Engineer: What is the target?

Analyst: A DUF1027 domain-containing protein from the Terrabacteria group, or possibly one domain of it. The binder is a nanobody.

Engineer: The target sequence is MIIETEVGSFEIVKNYRDAFDITKFVERYVDVAFDRYTYIVGDMASDILRLRGFSQDPKGVNGYKKIPDYINESCNHNCPFYVLKRIKKEQVKV

The starting nanobody is QVQLQESGGGLVQPGGSLRLSCAASGLTSSIQQMGWFRQAPGKEREFVAMIASNSPSTDYADSVKGRFTISRDNGKNTVYLQMDSLKPEDTAVYYCAAARRFSSLYRRPEKYDSWGQGTQVTVSS

Modelled complex:
């Protein structure tokens, strides 16, 4: 599922327990913190939305392969979470 | 290009209910948010409610919270505004609006790309 927002275009890769709320996502999004990341994980571990960026480079310090470990460590017992992948949107002219 | 058509307006007594419908056609898969606005004579168009297309996100103007409910069908081509406990101050032309991009400033009319023609709601004894 593709979402279009003022902070970018994303594919919802995972939406565990219907965690994704587009209004809360856009409100928590900070461009200087997240614009450089291809993946954004949102979790509700503390009943407040927390966003964390992960890069497309799987071997990087914040590589996307670390997402499962992050979820296991941050998201105890069925906490709602989602994974977004940033996409490049090309405009189609009429 | 998205076309919007409202229906369901009319005359109702105070305390009554109405359900407005907004049917979307055209490039409906491009819609990311829909809203209801209203305009009373001599006033500017004001926000009533918003619903996002791909998320359970909704919001309401304070003046209608607890009385109005925005919803959509499973196909997301029709949005509804259930209006309960209507008051004379709810009298206005109600407009449906749609946008191709979600904005946190969804209460602002300029954030919407397409508009319906409006449907009159009159609350009077």
């Amino acid at each position: 599922m593709i979402i279009e927002t003022e902070v970018g275009s994303f594919e919802i890769v995972k939406n565990y327990r219907d965690a994704f709320d587009i209004t809360k996502f856009v409100e928590r999004y900070v461009d200087v913190a997240f614009d450089r990341y291809t993946y954004i994980v949102g979790d509700m571990a503390s009943d407040i939305l927390r966003l964390r960026g992960f890069s497309q480079d799987p071997k990087g310090v914040n590589g996307y392969k670390k997402i499962p470990d992050y979820i296991n460590e941050s998201c105890n017992h069925n906490c709602p979470f989602y994974v977004l992948k940033r996409i490049k949107k090309e405009q189609v002219k009429v | 290009q998205v076309q919007l058509q409202e229906s369901g307006g009319g005359l109702v007594q105070p305390g009554g209910s109405l359900r407005l419908s907004c049917a979307a056609s055209g490039l409906t898969s491009s819609i990311q948010q829909m809203g209801w606005f209203r305009q009373a004579p001599g006033k500017e168009r004001e926000f009533v409610a918003m619903i996002a297309s791909n998320s359970p996100s909704t919001d309401y103007a304070d003046s209608v919270k607890g009385r109005f409910t925005i919803s959509r069908d499973n196909g997301k081509n029709t949005v509804y505004l259930q209006m309960d406990s209507l008051k004379p101050e709810d009298t206005a032309v109600y407009y449906c609006a749609a946008a191709r991009r979600f904005s946190s400033l969804y209460r602002r009319p300029e954030k919407y790309d397409s508009w319906g023609q409006g449907t009159q709601v009159t609350v009077s004894s």

Where does it sit?

Analyst: Its CDR loops meet two stretches of the target: the N-terminal strand around E4 and T5, and the start of a helix around I22 and T23. Numbering runs sequentially along each chain, with no antibody scheme. All structures and outcomes here are computed, not measured.

Engineer: Take N54→W + S57→G in CDR2. N54 rests on the target's M1, and S57 hydrogen-bonds to its D21 and T23. Does this step damage the interface?

Analyst: Yes, binding likely suffers, and no reliable pose emerges. Tryptophan adds bulk and glycine removes a bonding hydroxyl, but either swap could be responsible. The starting design stays the parent, the best so far, on which each step builds.

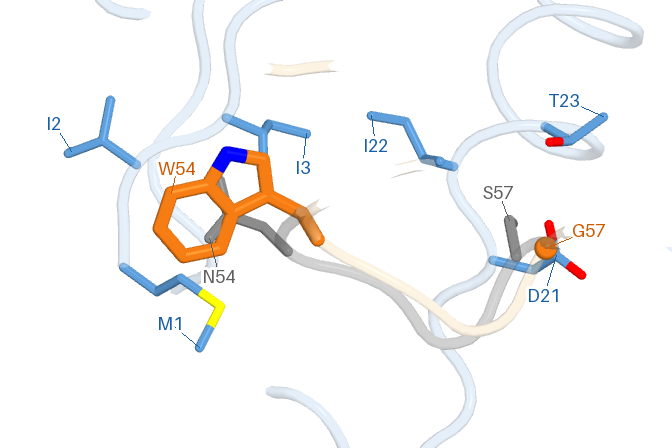
N54→W + S57→G near target M1, D21 and T23, with old side chains gray, new ones orange and target residues blue. Throughout, dashed lines are the polar contacts of just the one model drawn; the description keeps to bonds found in a majority of the models.

Engineer: The binder's Y106, in CDR3, has no stable contact with the target. What's Y106→M likely to do to binding?

Analyst: Likely diminish it, so the parent stands. The pose becomes uncertain, which the contacts don't explain. The tyrosine may support its own loop.

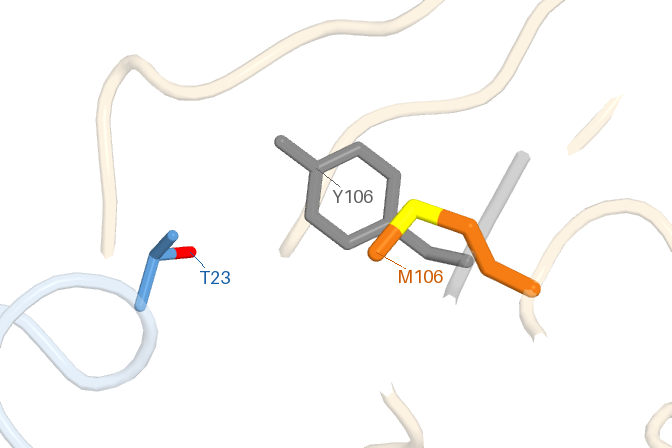
Y106→M, shown with target T23.

Engineer: S55 in CDR2 lies against the target's I22 and hydrogen-bonds to its backbone. Does S55→G hurt binding?

Analyst: No, it is predicted to help, and this becomes the parent. G55 only grazes the target's F20 and D21, but its neighbors rearrange. The binder's N54 leaves M1 for F20 and forms a backbone-to-backbone hydrogen bond with I22. Its Q32 reaches I3, while S57 loses its bonds to T23. Glycine's small size and backbone freedom probably let the loop settle into a better fit.

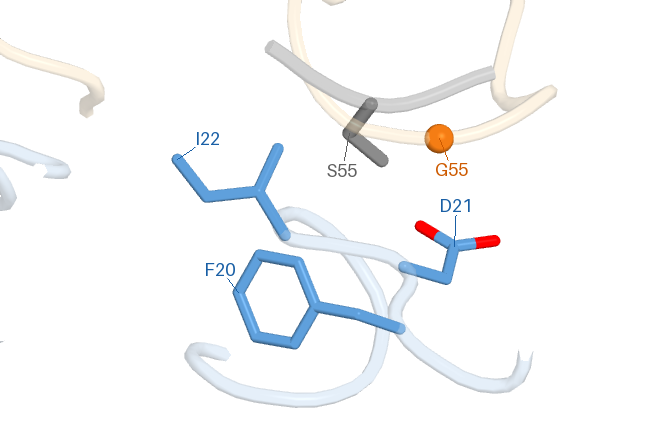
S55→G beside target F20, D21 and I22.

Engineer: F102 in CDR3 packs against the target's T5, I22, T23 and V26, and pairs its backbone with E4 and E6. Is F102→S an improvement or a regression?

Analyst: A large predicted regression, with no dependable pose, so F102 stays. Serine could make the same backbone bonds, which suggests that the ring matters: it fills the greasy space between strand and helix.

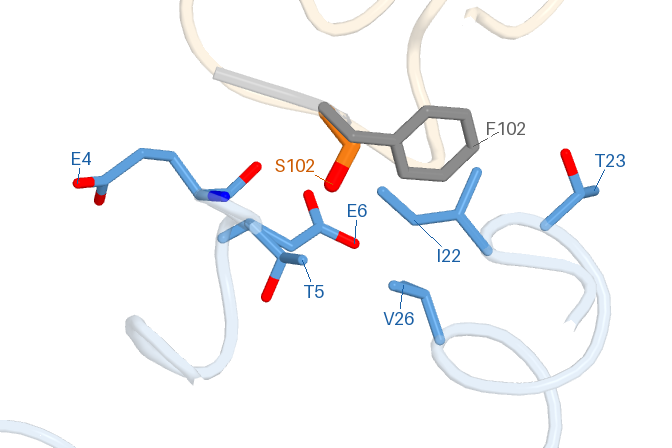
F102→S laid onto the parent's pose, among target E4, T5, E6, I22, T23 and V26.

Engineer: The binder's G55 just brushes the target's F20 and D21. Does G55→Q render the binder less effective?

Analyst: Yes, far less in the prediction, and it can't be placed with confidence. We keep glycine. With serine also behind it, this turn seems to have little tolerance for a side chain.

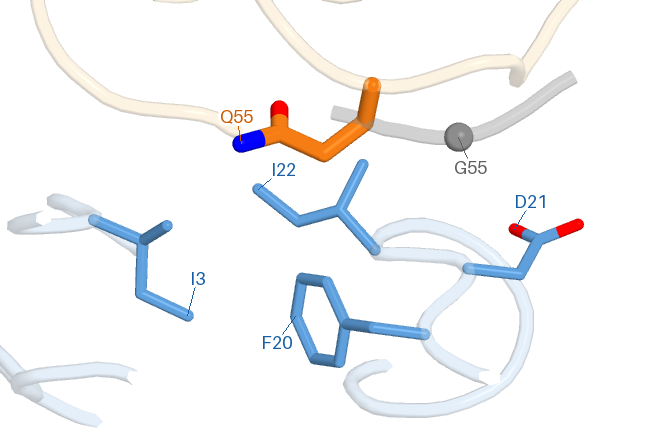
G55→Q near target I3, F20, D21 and I22.

Engineer: Q32 in CDR1 touches the target's I3 and E4 and hydrogen-bonds to the E4 backbone. Predict the consequence of Q32→T for target engagement.

Analyst: Probably stronger engagement, and the swap is carried forward. T32 gives up those contacts to rest on I22, while the binder's R101 now packs against E4. A short, branched side chain with a methyl group plausibly suits that hydrophobic surface better than a long amide.

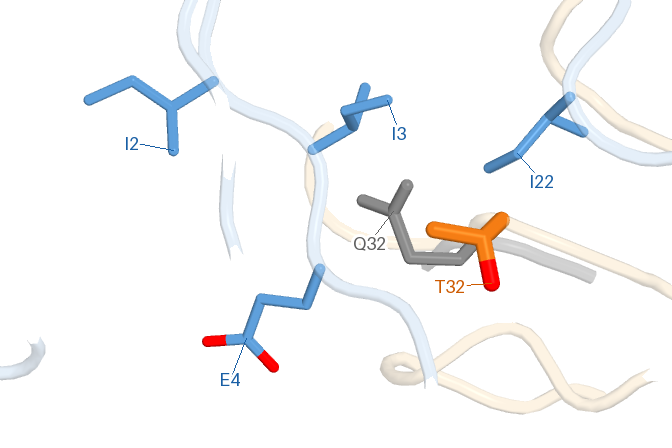
Q32→T with target I2, I3, E4 and I22.

Engineer: Back to the binder's Y106, which makes no lasting target contact. Would Y106→N damage the interface?

Analyst: Yes, binding likely suffers badly, and the pose is unresolved. The parent is unchanged. Neither a flexible hydrophobic chain nor a small polar one seems to do the tyrosine's job.

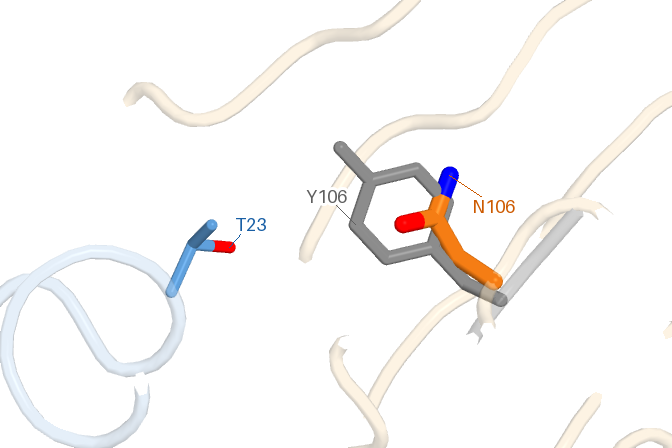
Y106→N laid onto the parent's pose, with target T23.

Engineer: P56 in CDR2 leans on the target's D21. What's P56→K likely to do?

Analyst: Likely diminish binding, so it is dropped. K56 does form a salt bridge with the target's D18, but the binder's N54 loses its packing on F20 and I22 and its backbone bond to I22. Proline probably holds the loop in shape, and an added charge pair doesn't appear to repay that loss.

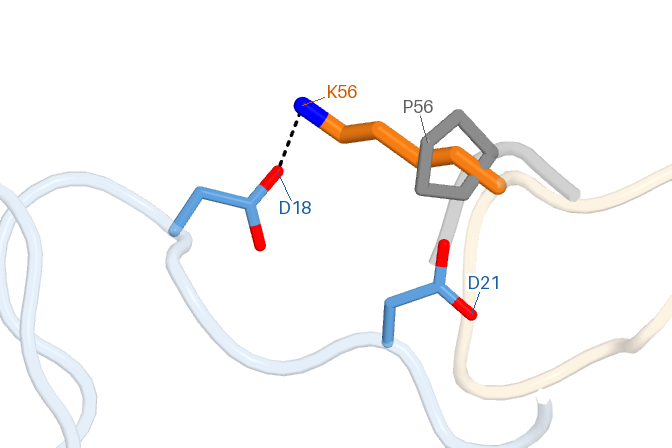
P56→K with target D18 and D21.

Engineer: And at that same proline, still against the target's D21, does P56→V hurt binding?

Analyst: Yes, it is predicted to hurt a great deal, leaving no trustworthy pose. Proline stays. Valine is similar in size and also nonpolar, so the backbone constraint of the ring is likely what counts.

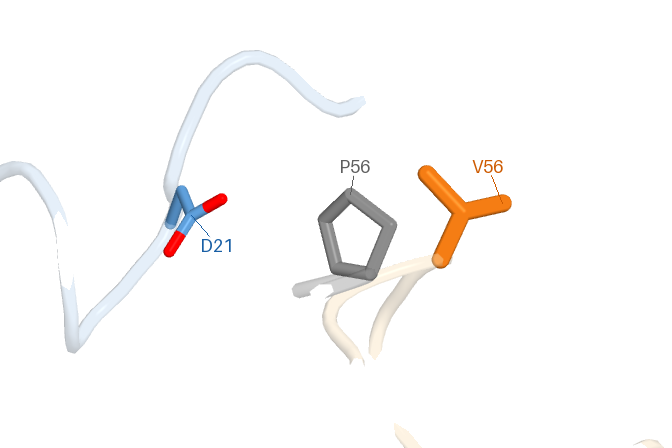
P56→V beside target D21.

Engineer: The binder's G55 has only its glancing contact with the target's F20 and D21. Is G55→P an improvement or a regression?

Analyst: A severe regression in the model, without a credible pose, and the parent stands. Proline adds bulk and restricts the backbone. As with serine and glutamine, the turn may need space or angles that glycine best provides.

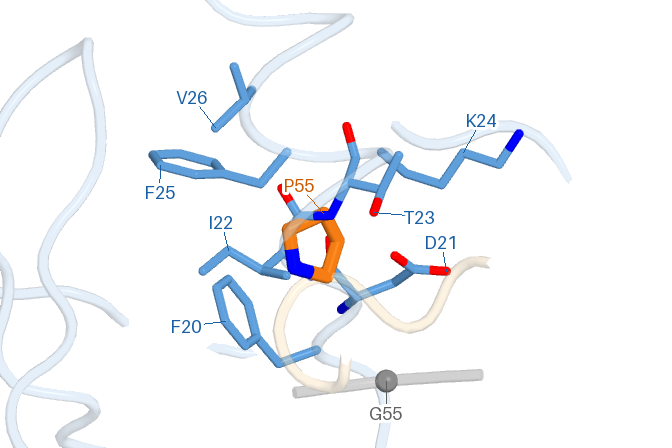
G55→P laid onto the parent's pose, beside the target stretch from F20 to V26.

Engineer: Does Y106→L, at the binder tyrosine with no firm target contact, make the binder less effective?

Analyst: Yes, it is expected to be much less effective, again with an uncertain pose, so Y106 remains. Methionine, asparagine and leucine all fall short. I infer that the tyrosine helps organize CDR3, though the target contacts can't confirm that.

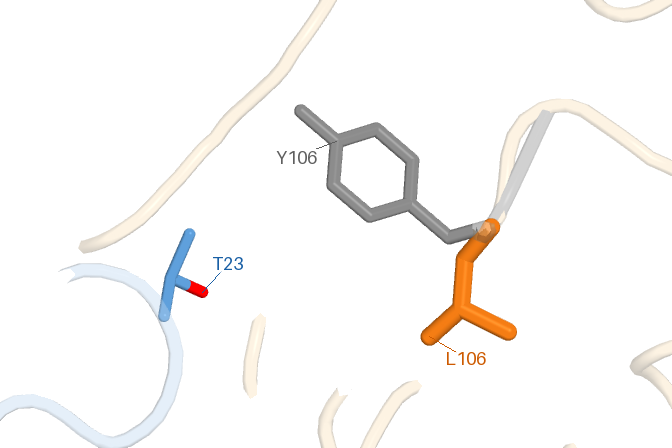
Y106→L laid onto the parent's pose, with target T23.

Engineer: In CDR3, R101 lies on the target's E4 and T5, bonds to the T5 backbone and sits close to the like-charged K89. S104 hydrogen-bonds to E6 through both backbone and side chain. Predict the consequence of R101→K + S104→K.

Analyst: Probably stronger engagement, making this the new parent. K101 still lies on E4 and T5, without the hydrogen bond or the close approach to K89. K104 keeps the backbone bond to E6, loses the side-chain one and reaches V26. Less repulsion could help, as could lysine's hydrocarbon stem lying on valine, but the swaps can't be credited separately.

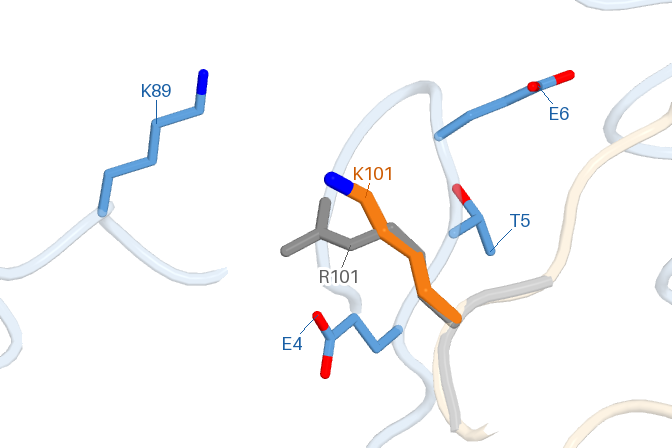
R101→K with target E4, T5, E6 and K89.

Engineer: The binder's N54 touches the target's F20 and I22, with a backbone bond to I22, and its K101 rests on E4 and T5. Does N54→Y + K101→T damage the interface?

Analyst: No, it likely benefits binding, and both swaps go forward. Y54 retains the backbone bond and spreads across the target's M1, I3, I12, F20 and I22, a hydrophobic patch well suited to a ring. T101 hydrogen-bonds to E4 and still packs on T5. Either swap could drive the gain. Tryptophan at 54 came with a different companion swap and before G55, so we can't assume that any aromatic will do.

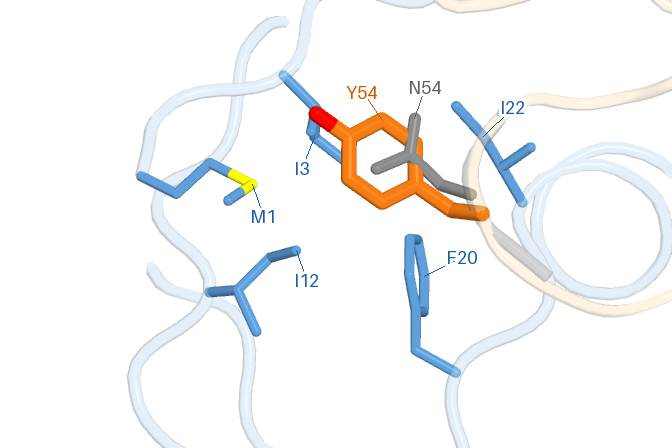
N54→Y among target M1, I3, I12, F20 and I22.

Engineer: R100 in CDR3 scarcely reaches the target's E4. What's R100→S likely to do to binding?

Analyst: Likely nothing, and the parent keeps its arginine. Serine skims E4 just as lightly, so the positive charge seems to contribute little here.

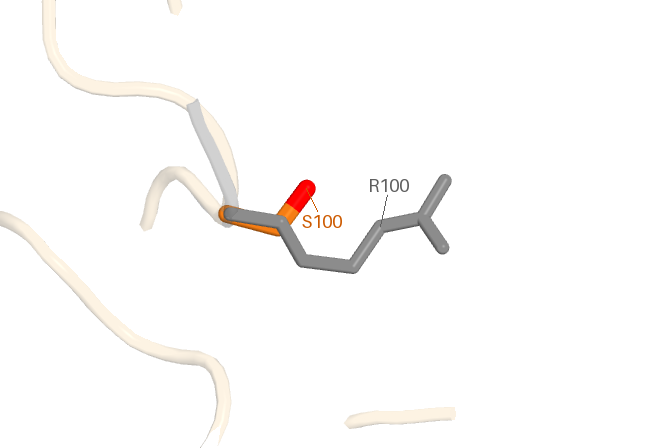
R100→S, with no target residue close enough to be drawn.

Engineer: A52 in CDR2 lightly touches the target's I22 and T23, and S103 in CDR3 hydrogen-bonds to its E6. Does A52→P + S103→N hurt binding?

Analyst: Yes, predicted binding drops sharply, and neither swap is kept. The pose shifts: P52 has no steady contact, N103 leaves E6 and only brushes the target's N72, and the binder's Y54 loses M1. Proline may distort CDR2, or asparagine may fit poorly against E6, and this step can't distinguish the two.

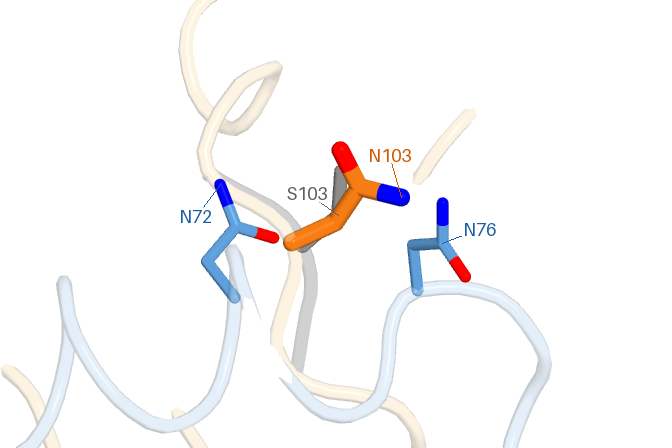
S103→N with target N72 and N76, the parent laid onto the new pose.

Engineer: The binder's Y54 covers the target's M1, I3, I12, F20 and I22, while its T101 bonds to E4 and rests on T5. Is Y54→G + T101→P an improvement or a regression?

Analyst: A large predicted regression, so the parent holds. G54 keeps the backbone bond to I22 but none of the packing. P101 stays on T5 without bonding to E4. The binder's K104 also loses its backbone bond to E6, although S103 now packs there. Uncovering the hydrophobic patch and disturbing CDR3 are both plausible causes.

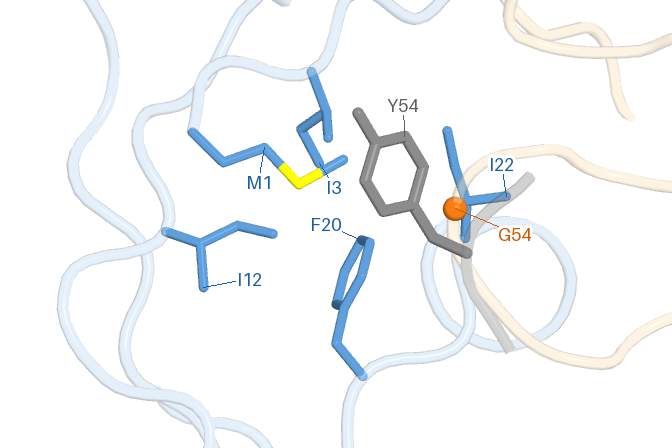
Y54→G among target M1, I3, I12, F20 and I22.

Engineer: Which design comes out best overall?

Analyst: The one carrying Q32→T + N54→Y + S55→G + R101→T + S104→K. It is predicted to bind far better than the start, with a confidently modelled interface.

Its sequence is QVQLQESGGGLVQPGGSLRLSCAASGLTSSITQMGWFRQAPGKEREFVAMIASYGPSTDYADSVKGRFTISRDNGKNTVYLQMDSLKPEDTAVYYCAAARTFSKLYRRPEKYDSWGQGTQVTVSS

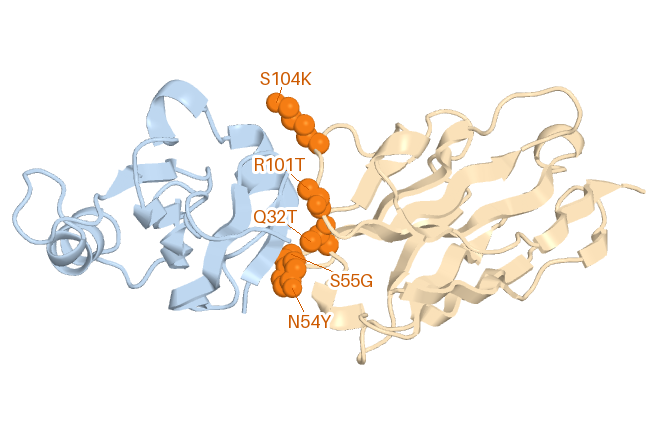
The whole final complex, target pale blue and binder pale orange, with side chains that differ from the start as orange spheres.

Engineer: So what does this target want from a binder?

Analyst: The predictions favor covering its hydrophobic surface while hydrogen-bonding to its exposed backbone. The binder's F102 supplies a ring between strand and helix, and pairs its backbone with the target's E4 and E6. Y54 covers the patch around I3, I12 and F20, and compact T32 rests on I22. At the edges, the binder's hydroxyls meet target acids: S57 with D21, T101 with E4 and S103 with E6. K104 lies along V26. The support for 54, 57, 101, 103 and 104 comes from paired swaps, so their individual roles are less certain.

Loop shape appears to matter too, with glycine favored at binder position 55, proline at 56 and tyrosine at 106, despite its lack of steady target contact. The predictions argue against removing the ring at 102, adding a side chain at 55, or trading the backbone fit of CDR2 for a peripheral salt bridge.